Notebook: a nanobody against a DUF4248 domain-containing protein

The target was a DUF4248 domain-containing protein from Bacteroides, and the sequence used may be only one domain of it. Target sequence: MREEEMTEHPFELRSYGKRELAAKYNPRISADSAVKMLNRWIKMKPGLSEALEKTGLNPRAKCYTPAQVRLIVEALGAP
The binder was a nanobody, and in both chains residues are numbered sequentially from the first one shown. Starting design: EVQLVESGGGLVQPGGSLRLSCTASGMIRSIKIMGWYRQAPGNQRELAATIRSDGTKTYADSVKGRFTISRDKNTVYLQMNSLKPEDTAVYYCHLLARGSDGRLYYYWGQGTQVTVSS

Computed backbone of the complex, before any changes:
């Protein structure tokens, strides 16, 4: 795969919907499946679930705050 | 457009050292974080080390005590000592900075190969 055909784009650090962020990590599957995949990756990354809980992550919230997005992206890499 | 230029990778024997450098250029207003991720074949990309604008350094547990990150203006360095075969990976410079539009973005370099092998 040549660099010209595949270009890494910058990733904006801002609030994202959970489905919105998950879809950026897995754009070729359904949003529901993408959320499940992102949740699994978060659980598997050492320390990430705890760091998110310390920010006050509400599992019922539909969005990640910019601080939560930062924690996720820095642990998993940007989508 | 922002560009990250990485250098310093290569082949080294176990126990050896390498020093990576990465220079950010282009339309950057301010740099908040610079650092390094790495990705071994078949693995997810993982954080190796970062340095924030206030000087705060963060290291992955697997590299603590062996790697040292430092920054001079728009250039970040990673001194890698006591290298082990498990450190073999492509190392990607990364940057969190404000672009010309005033918004924060993560930027990634092309990657530089580090191979630790006898």
């Amino acid at each position: 795969m040549r660099e010209e055909e595949m270009t890494e784009h910058p990733f904006e650090l801002r609030s994202y919907g959970k489905r919105e962020l998950a879809a950026k990590y897995n754009p070729r599957i359904s949003a529901d499946s993408a959320v499940k995949m992102l949740n699994r990756w978060i659980k598997m990354k050492p320390g990430l679930s705890e760091a998110l809980e310390k920010t006050g992550l509400n599992p019922r919230a539909k969005c990640y705050t910019p601080a939560q997005v930062r924690l996720i992206v820095e642990a998993l890499g940007a989508p | 457009e922002v560009q990250l230029v990485e250098s310093g990778g290569g082949l080294v024997q176990p126990g050896g050292s390498l020093r990576l450098s990465c220079t950010a250029s282009g339309m950057i207003r301010s740099i908040k974080i610079m650092g390094w991720y790495r990705q071994a074949p078949g693995n997810q990309r993982e954080l190796a080390a970062t340095i924030r604008s206030d000087g705060t350094k963060t290291y992955a547990d697997s590299v603590k005590g062996r790697f040292t990150i430092s920054r001079d203006k728009n250039t970040v360095y990673l001194q890698m000592n006591s290298l082990k075969p498990e450190d073999t990976a492509v190392y990607y410079c990364h940057l969190l900075a404000r672009g010309s539009d005033g918004r924060l973005y993560y930027y990634w370099g092309q990657g530089t190969q580090v191979t630790v092998s006898s």
The structures, and the gains and losses in binding described here, were all computed by a structure prediction model that judged each variant's interface; none of them was measured.

The first variant carried one mutation, L96->I, in the binder's CDR3. In the starting design, L96 rested against L13, a hydrophobic residue on a strand of the target. The mutation is predicted to be strongly harmful, so the starting design remained the working design. The model no longer gave a placement of the binder it could trust, which leaves no new contacts to describe. Leucine and isoleucine are equally greasy and equal in size, differing only in where the side chain branches. The altered shape may have suited the loop poorly, but the contacts alone don't explain so large an effect.

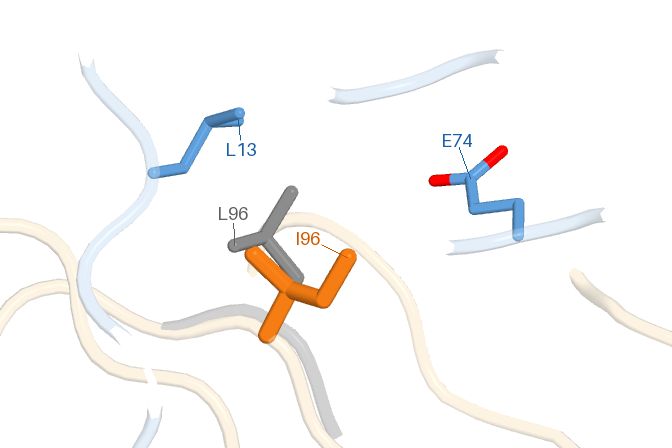
Close-up of L96->I laid onto the earlier design's pose, with the old side chain in gray, the new one in orange, and target residues L13 and E74 in blue. Dashes in these pictures mark polar contacts in a single prediction; some don't hold up in repeat predictions, and the text doesn't count them.

The next variant combined I33->Q in CDR1 with Y105->V in CDR3. I33 made only marginal contact with the target's E74, while Y105 lay against P10, F11 and E12, where a loop of the target runs into a strand. Computed binding went down sharply, and neither mutation was kept. With no reliable placement, the fate of the old contacts can't be read directly. Valine is much smaller than tyrosine and has no aromatic ring, so it probably covers less of the P10 to E12 stretch. The glutamine may have contributed too, since the two changes were made together.

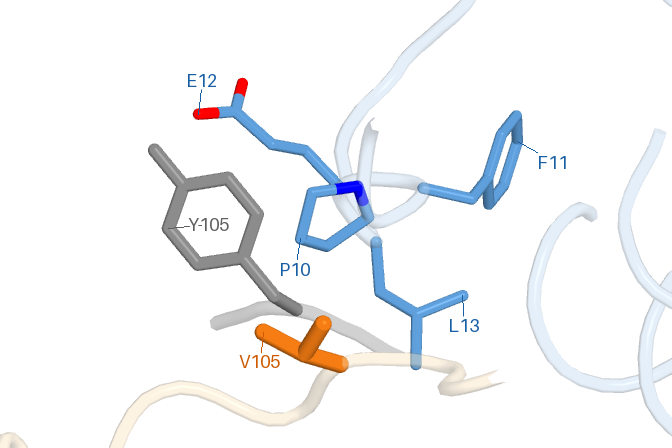
Close-up of Y105->V, with target residues P10, F11, E12 and L13 drawn.

Two CDR3 positions changed in the following variant: L96->A and R98->E. L96 still had its contact with the target's L13, while R98 had no lasting contact with the target. This pair is predicted to improve binding, and both mutations were carried into the working design. A96 no longer reached the target, and E98 made no steady contact either. The gains appeared elsewhere in the binder: I33 now sat against E74, and the side chain of H94 formed a hydrogen bond to the backbone of A78. One possible reading is that a smaller residue at 96 let the loop settle differently, but the pair can't be split into separate contributions.

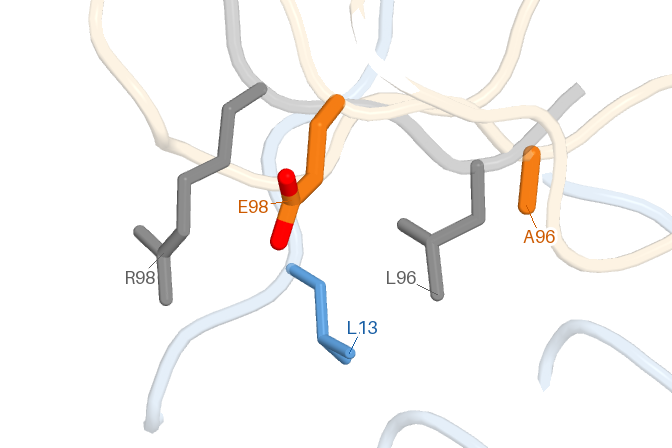
Close-up of L96->A and R98->E, with target residue L13 drawn.

Next came G99->L together with Y106->F, both in CDR3. G99 did not touch the target. Y106 was far busier: its backbone hydrogen-bonded with the backbone of F11, and its side chain lay among F11, L13, V73, E74 and A78 and also hydrogen-bonded to E74. The variant is predicted to impair binding severely, so the working design stood. No dependable complex came out of the prediction. Phenylalanine keeps the aromatic ring but lacks tyrosine's hydroxyl, so losing the polar contact with E74 is a plausible cause, although the leucine at 99 can't be cleared by this variant.

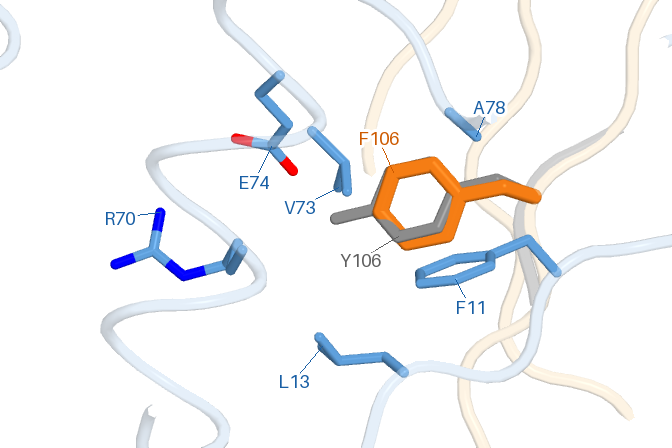
Close-up of Y106->F laid onto the earlier design's pose, with target residues F11, L13, R70, V73, E74 and A78 drawn.

Position 106 was changed again, this time to asparagine, alongside R103->G. In the working design R103 formed a salt bridge with the target's E12, and Y106 had the same broad set of contacts as before. Computed binding fell steeply, and the variant was dropped. Once more the model was unsure where the binder sat. Glycine has no charge to offer E12, and asparagine is polar but small and lacks an aromatic ring. Either loss could matter, and this variant doesn't say which weighed more.

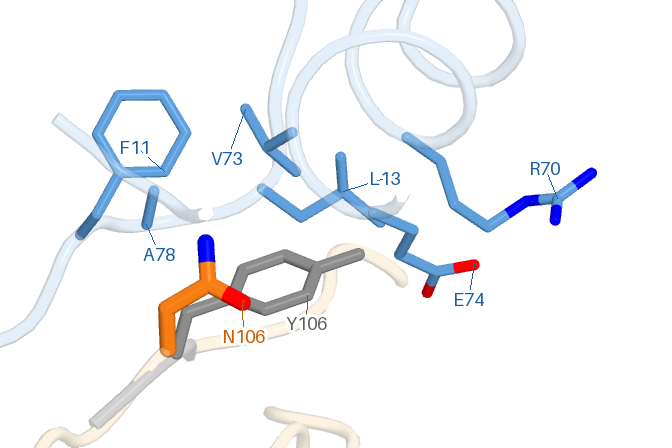
Close-up of Y106->N laid onto the earlier design's pose, with target residues F11, L13, R70, V73, E74 and A78 drawn.

The next pair was K57->I in CDR2 and G99->L in CDR3. Neither K57 nor G99 had a steady contact with the target. Together the mutations are predicted to be helpful, and both joined the working design. The new side chains did not touch the target either, and the hydrogen bond from H94 to the backbone of A78 disappeared. The contacts therefore don't account for the gain. The result does show that L99 is compatible with good predicted binding, at least beside I57, which makes Y106->F the likelier culprit in the earlier pairing with G99->L.

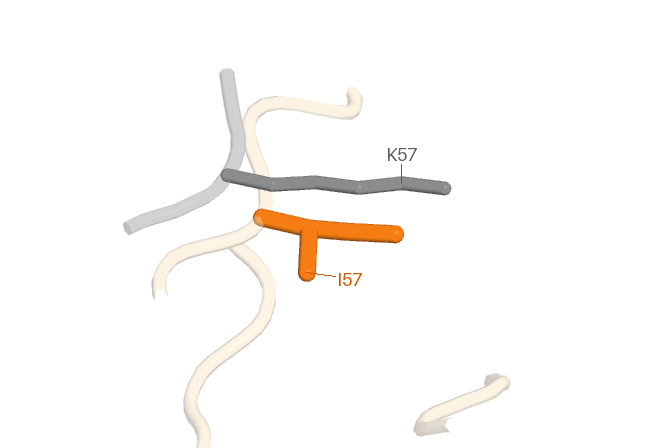
Close-up of K57->I, with no target residue close enough to be drawn.

Two neighbouring tyrosines were then replaced, with Y105->Q and Y106->F. Y105 was lying against P10 and E12, and Y106 kept its backbone bond to F11, its side-chain bond to E74 and its contacts with F11, V73, E74 and A78. The double change is predicted to be very harmful, and the working design did not move. The model offered no trustworthy arrangement of the two chains. Glutamine gives up the aromatic surface at 105, and phenylalanine gives up the hydroxyl at 106, so the variant probably lost something useful at one or both places.

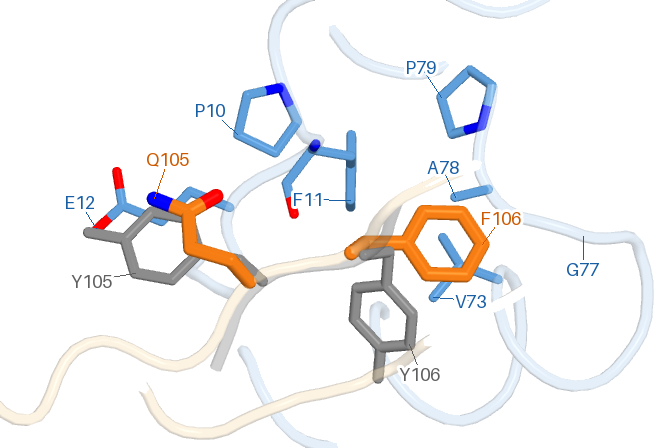
Close-up of Y105->Q and Y106->F laid onto the earlier design's pose, with target residues P10, F11, E12, V73, G77, A78 and P79 drawn.

R103->K and Y105->T were tried together next. R103 held its salt bridge with E12, and Y105 touched P10 and E12. Computed binding again went down by a wide margin, and neither mutation was retained. The predicted placement was too uncertain to show what K103 or T105 did. Lysine keeps the positive charge that E12 would favor, so charge loss can't be the explanation here. Threonine is much smaller than tyrosine, and the lost aromatic bulk is a reasonable suspect, though lysine may also be a poor stand-in for arginine.

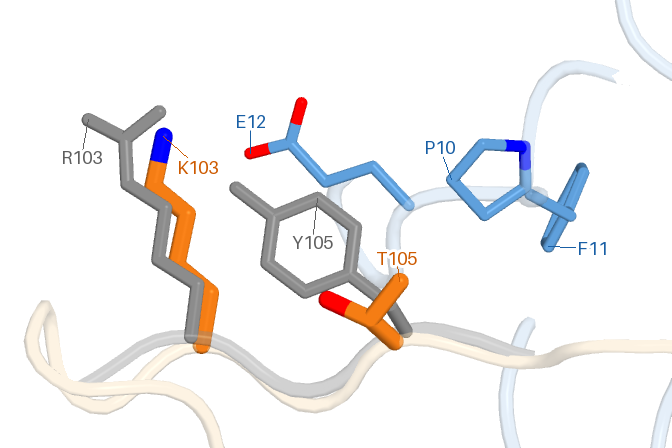
Close-up of R103->K and Y105->T laid onto the earlier design's pose, with target residues P10, F11 and E12 drawn.

Y107->M was a single mutation near the end of CDR3. Y107 had one target contact, its side chain lying against P10. Changing it is predicted to impair binding badly, and tyrosine stayed in the working design. No firm placement emerged for the methionine version. Methionine is hydrophobic and fairly long, so greasiness and reach alone seem not to be enough. The flat aromatic ring of tyrosine probably suits a proline better, and here no second mutation clouds the result.

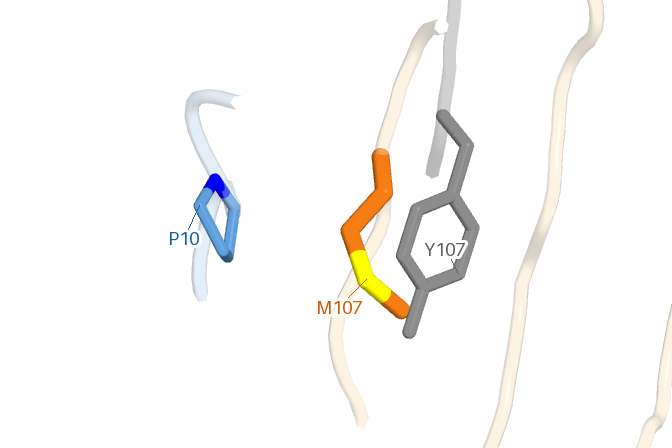
Close-up of Y107->M, with target residue P10 drawn.

R103->S and L104->A altered two adjacent CDR3 residues. R103 made the salt bridge with E12. L104 hydrogen-bonded through its backbone to the backbone of L13 and rested its side chain on the same target residue. The pair is predicted to be strongly harmful and was set aside. The model could not place the variant with any assurance. Serine carries no positive charge for E12, and alanine offers much less hydrophobic surface to L13. Both losses point the same way, but their shares can't be told apart.

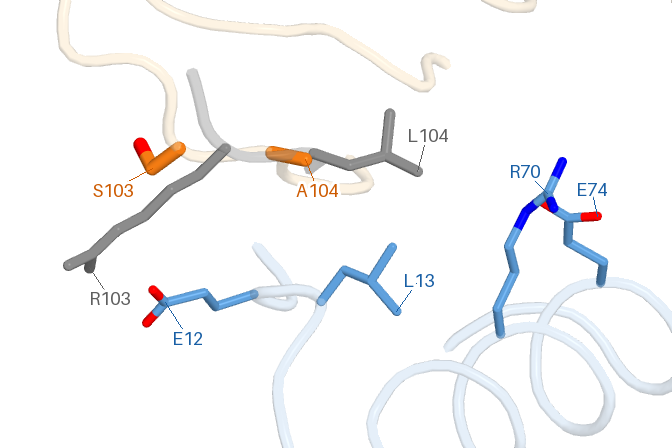
Close-up of R103->S and L104->A, with target residues E12, L13, R70 and E74 drawn.

The next variant paired I33->N in CDR1 with Y107->M in CDR3. In the working design I33 lay against E74, and Y107 against P10. Predicted binding dropped heavily, leaving the working design as it was. The complex was again too uncertain to yield contacts. Since Y107->M had already been very harmful alone on this same background, it is enough to explain the drop. Asparagine at 33 evidently did not rescue it, but whether asparagine does harm of its own remains open.

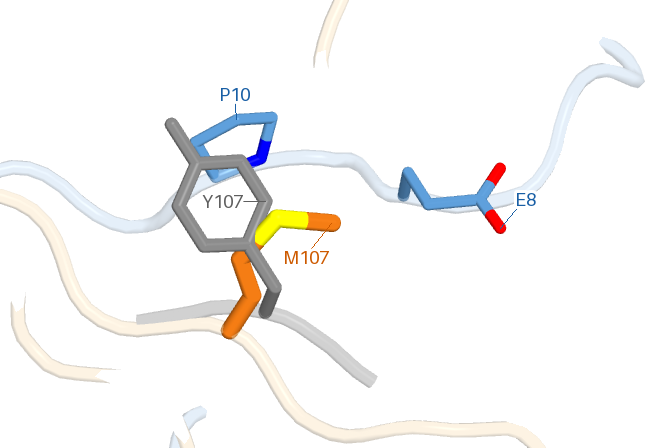
Close-up of Y107->M, with target residues E8 and P10 drawn.

Position 107 was then tested by itself with a charged residue, Y107->E. The starting point was the same tyrosine resting on the target's P10. The mutation is predicted to be very damaging, and it was not carried forward. As with methionine, the model had no reliable placement to offer. Glutamate replaces an aromatic ring with a negative charge, which is a poor match for a proline, and the target's own acidic E8 is nearby, so repulsion may add to the problem.

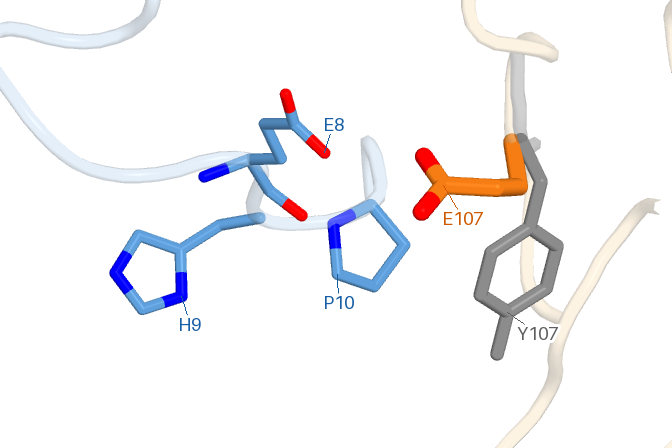
Close-up of Y107->E laid onto the earlier design's pose, with target residues E8, H9 and P10 drawn.

R103->G returned, now with Y106->H. R103 was still bridging to E12, and Y106 still joined the target through F11, V73, E74 and A78. Computed binding went down greatly, so both original residues stayed. No convincing pose was found. Histidine is aromatic and can form hydrogen bonds, but it is smaller than tyrosine and may not cover the same surface while reaching E74. The missing charge at 103 is an equally fair explanation.

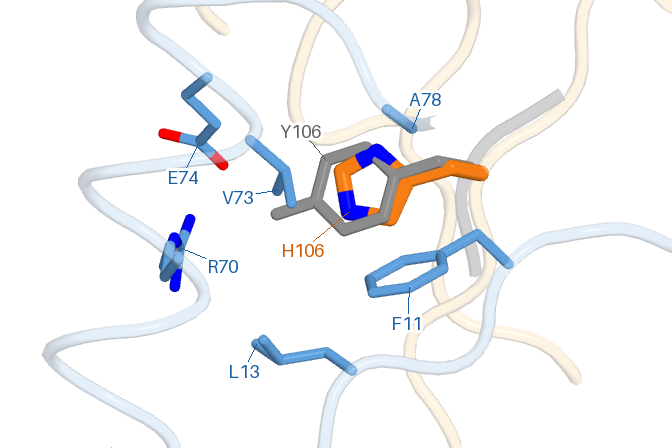
Close-up of Y106->H laid onto the earlier design's pose, with target residues F11, L13, R70, V73, E74 and A78 drawn.

Y105->H and Y107->P changed both tyrosines that met P10, with Y105 also touching E12. This variant is predicted to bind far less well than the working design, which was kept. How the altered loop would sit on the target could not be predicted with confidence. Proline restricts the backbone and has no aromatic ring, so a disturbed loop is one likely reason. Histidine at 105 can't be judged separately.

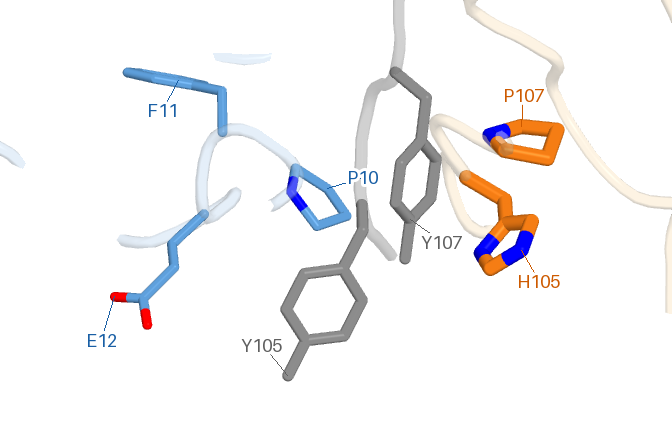
Close-up of Y105->H and Y107->P, with target residues P10, F11 and E12 drawn.

The same two positions were changed to Y105->Q and Y107->E. The tyrosines had the same contacts as before, P10 for both and E12 for Y105. The pair is predicted to be severely harmful, and the working design was unchanged. The prediction was again too unsure to show new contacts. Y107->E had been enough to cause a large loss alone, so this variant adds little about glutamine at 105, except that it did not compensate.

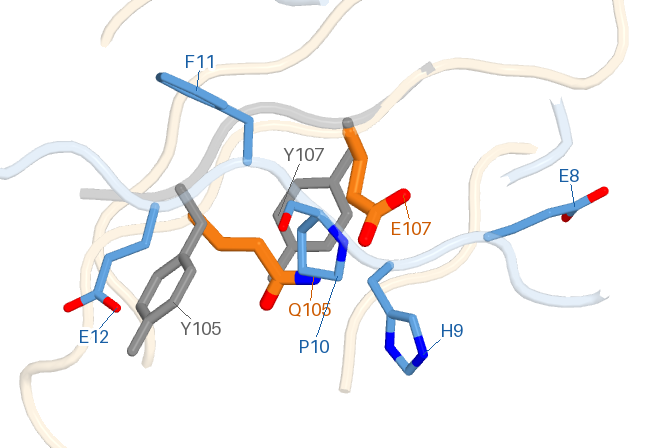
Close-up of Y105->Q and Y107->E laid onto the earlier design's pose, with target residues E8, H9, P10, F11 and E12 drawn.

Y105->G was next combined with Y107->F. This removed the whole side chain that lay over P10 and E12, while the residue facing P10 at 107 lost only its hydroxyl. Computed binding fell a long way, and neither change was accepted. The model did not settle on a credible complex. Phenylalanine preserves the ring at 107, so the bare, flexible glycine at 105 is the more natural suspect, but the missing hydroxyl at 107 can't be excluded.

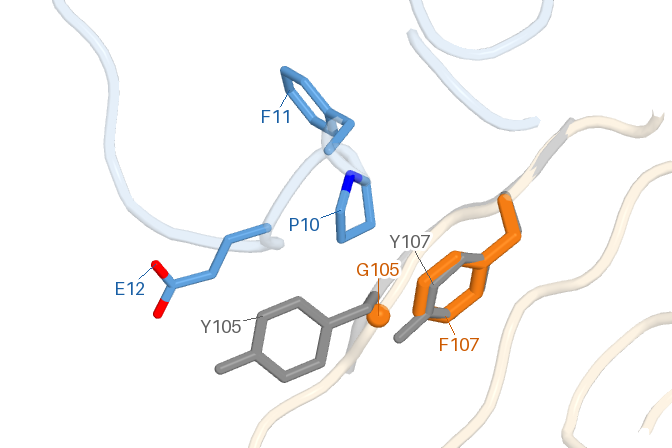
Close-up of Y105->G and Y107->F laid onto the earlier design's pose, with target residues P10, F11 and E12 drawn.

K32->D was a single mutation in CDR1. K32 had no steady contact with the target, though the region it faced includes the positively charged R70 and the negatively charged E74. The mutation is predicted to be helpful, and D32 entered the working design. The new aspartate formed a salt bridge with R70, despite also sitting close to the like-charged E74. H94 gained as well, resting against G77 and A78 and recovering its side-chain hydrogen bond to the backbone of A78. The attraction between D32 and R70 is the simplest explanation, and it seems to outweigh the unfavorable nearness of E74.

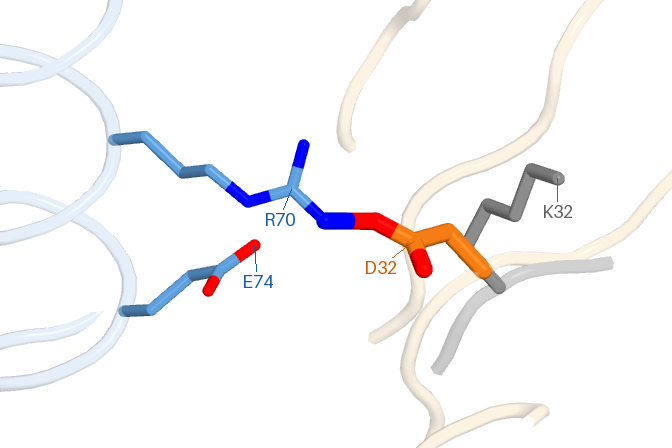
Close-up of K32->D, with target residues R70 and E74 drawn.

On this updated background, Y106->V and Y107->V were introduced together. Y106 had its backbone bond to F11, its side-chain bond to E74 and contacts with F11, L13, V73, E74 and A78, while Y107 rested on P10. The variant is predicted to be greatly impaired in binding, and D32's background was kept without the valines. No placement was clear enough to interpret. Valine is hydrophobic but small, with neither a ring nor a hydroxyl, so it probably can't replace tyrosine's work at either position.

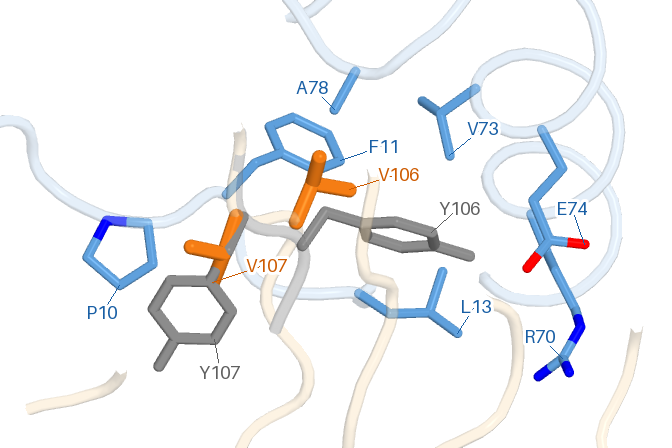
Close-up of Y106->V and Y107->V laid onto the earlier design's pose, with target residues P10, F11, L13, R70, V73, E74 and A78 drawn.

The last variant was Y106->Q alone. The tyrosine had the same extensive contacts as in the preceding comparison. Computed binding dropped drastically, and Y106 remained. The model again lacked a confident complex. Glutamine can hydrogen-bond, but it has no aromatic ring to spread over the neighbouring target residues. Polarity without the ring therefore appears insufficient, and this time no partner mutation shares the blame.

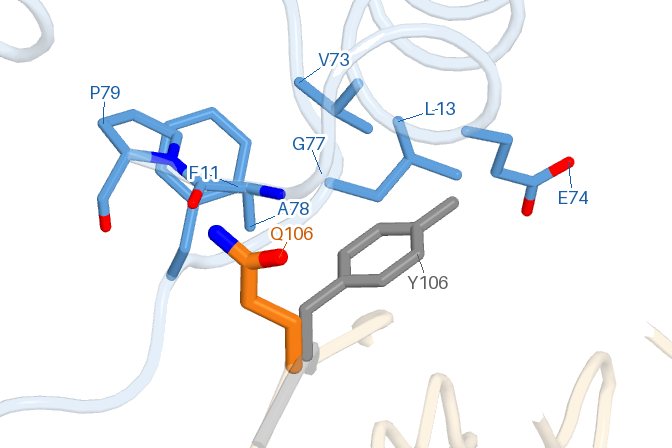
Close-up of Y106->Q laid onto the earlier design's pose, with target residues F11, L13, V73, E74, G77, A78 and P79 drawn.

The best design overall was therefore the one carrying K32->D, K57->I, L96->A, R98->E and G99->L. It is predicted to bind far better than the starting design, though its modelled interface is only moderately certain. Final design: EVQLVESGGGLVQPGGSLRLSCTASGMIRSIDIMGWYRQAPGNQRELAATIRSDGTITYADSVKGRFTISRDKNTVYLQMNSLKPEDTAVYYCHLAAELSDGRLYYYWGQGTQVTVSS

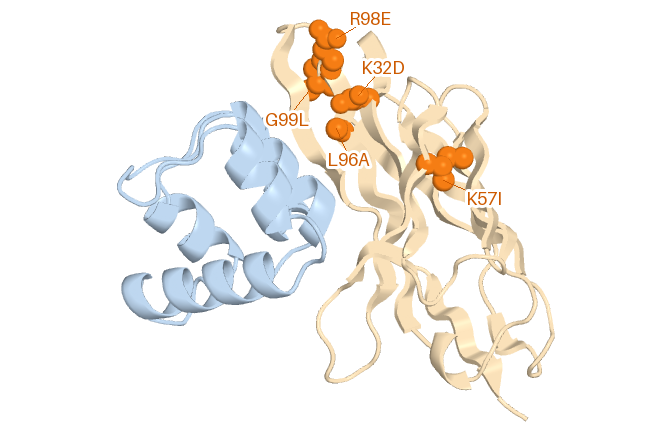
The whole final complex, with the target in pale blue, the binder in pale orange, and the side chains that differ from the start shown as orange spheres.

Taken together, the predictions favor a binder that keeps the end of CDR3 largely intact against the target's P10 to L13 stretch. Y106 is the clearest anchor. It needs both an aromatic ring and a hydroxyl, to cover F11, L13, V73 and A78 and to bond with E74. Glutamine failed there alone, and phenylalanine, asparagine, histidine and valine all failed in pairs. Y107 should stay aromatic against P10: methionine and glutamate were each very harmful alone, while phenylalanine was never tested by itself. At 105, a tyrosine over P10 and E12 looks worth keeping, but every replacement there came with another mutation. The same doubt applies to R103, whose positive charge suits E12, and to L104, whose hydrophobic side chain suits L13.

Near R70, the predictions favor an acidic residue at position 32, even with E74 close by. At position 96, contact with L13 proved dispensable: alanine was accepted alongside E98, whereas isoleucine was harmful in the starting design. I57 and L99 came with a gain that no contact explains, so they are better treated as a useful pair than as a rule. Y37, H94 and W108 also meet the E74 to A78 end of the target in the final model, but they were never mutated, so their importance is only suggested by their contacts. What to avoid, above all, is trading the CDR3 tyrosines for small, charged or merely greasy side chains.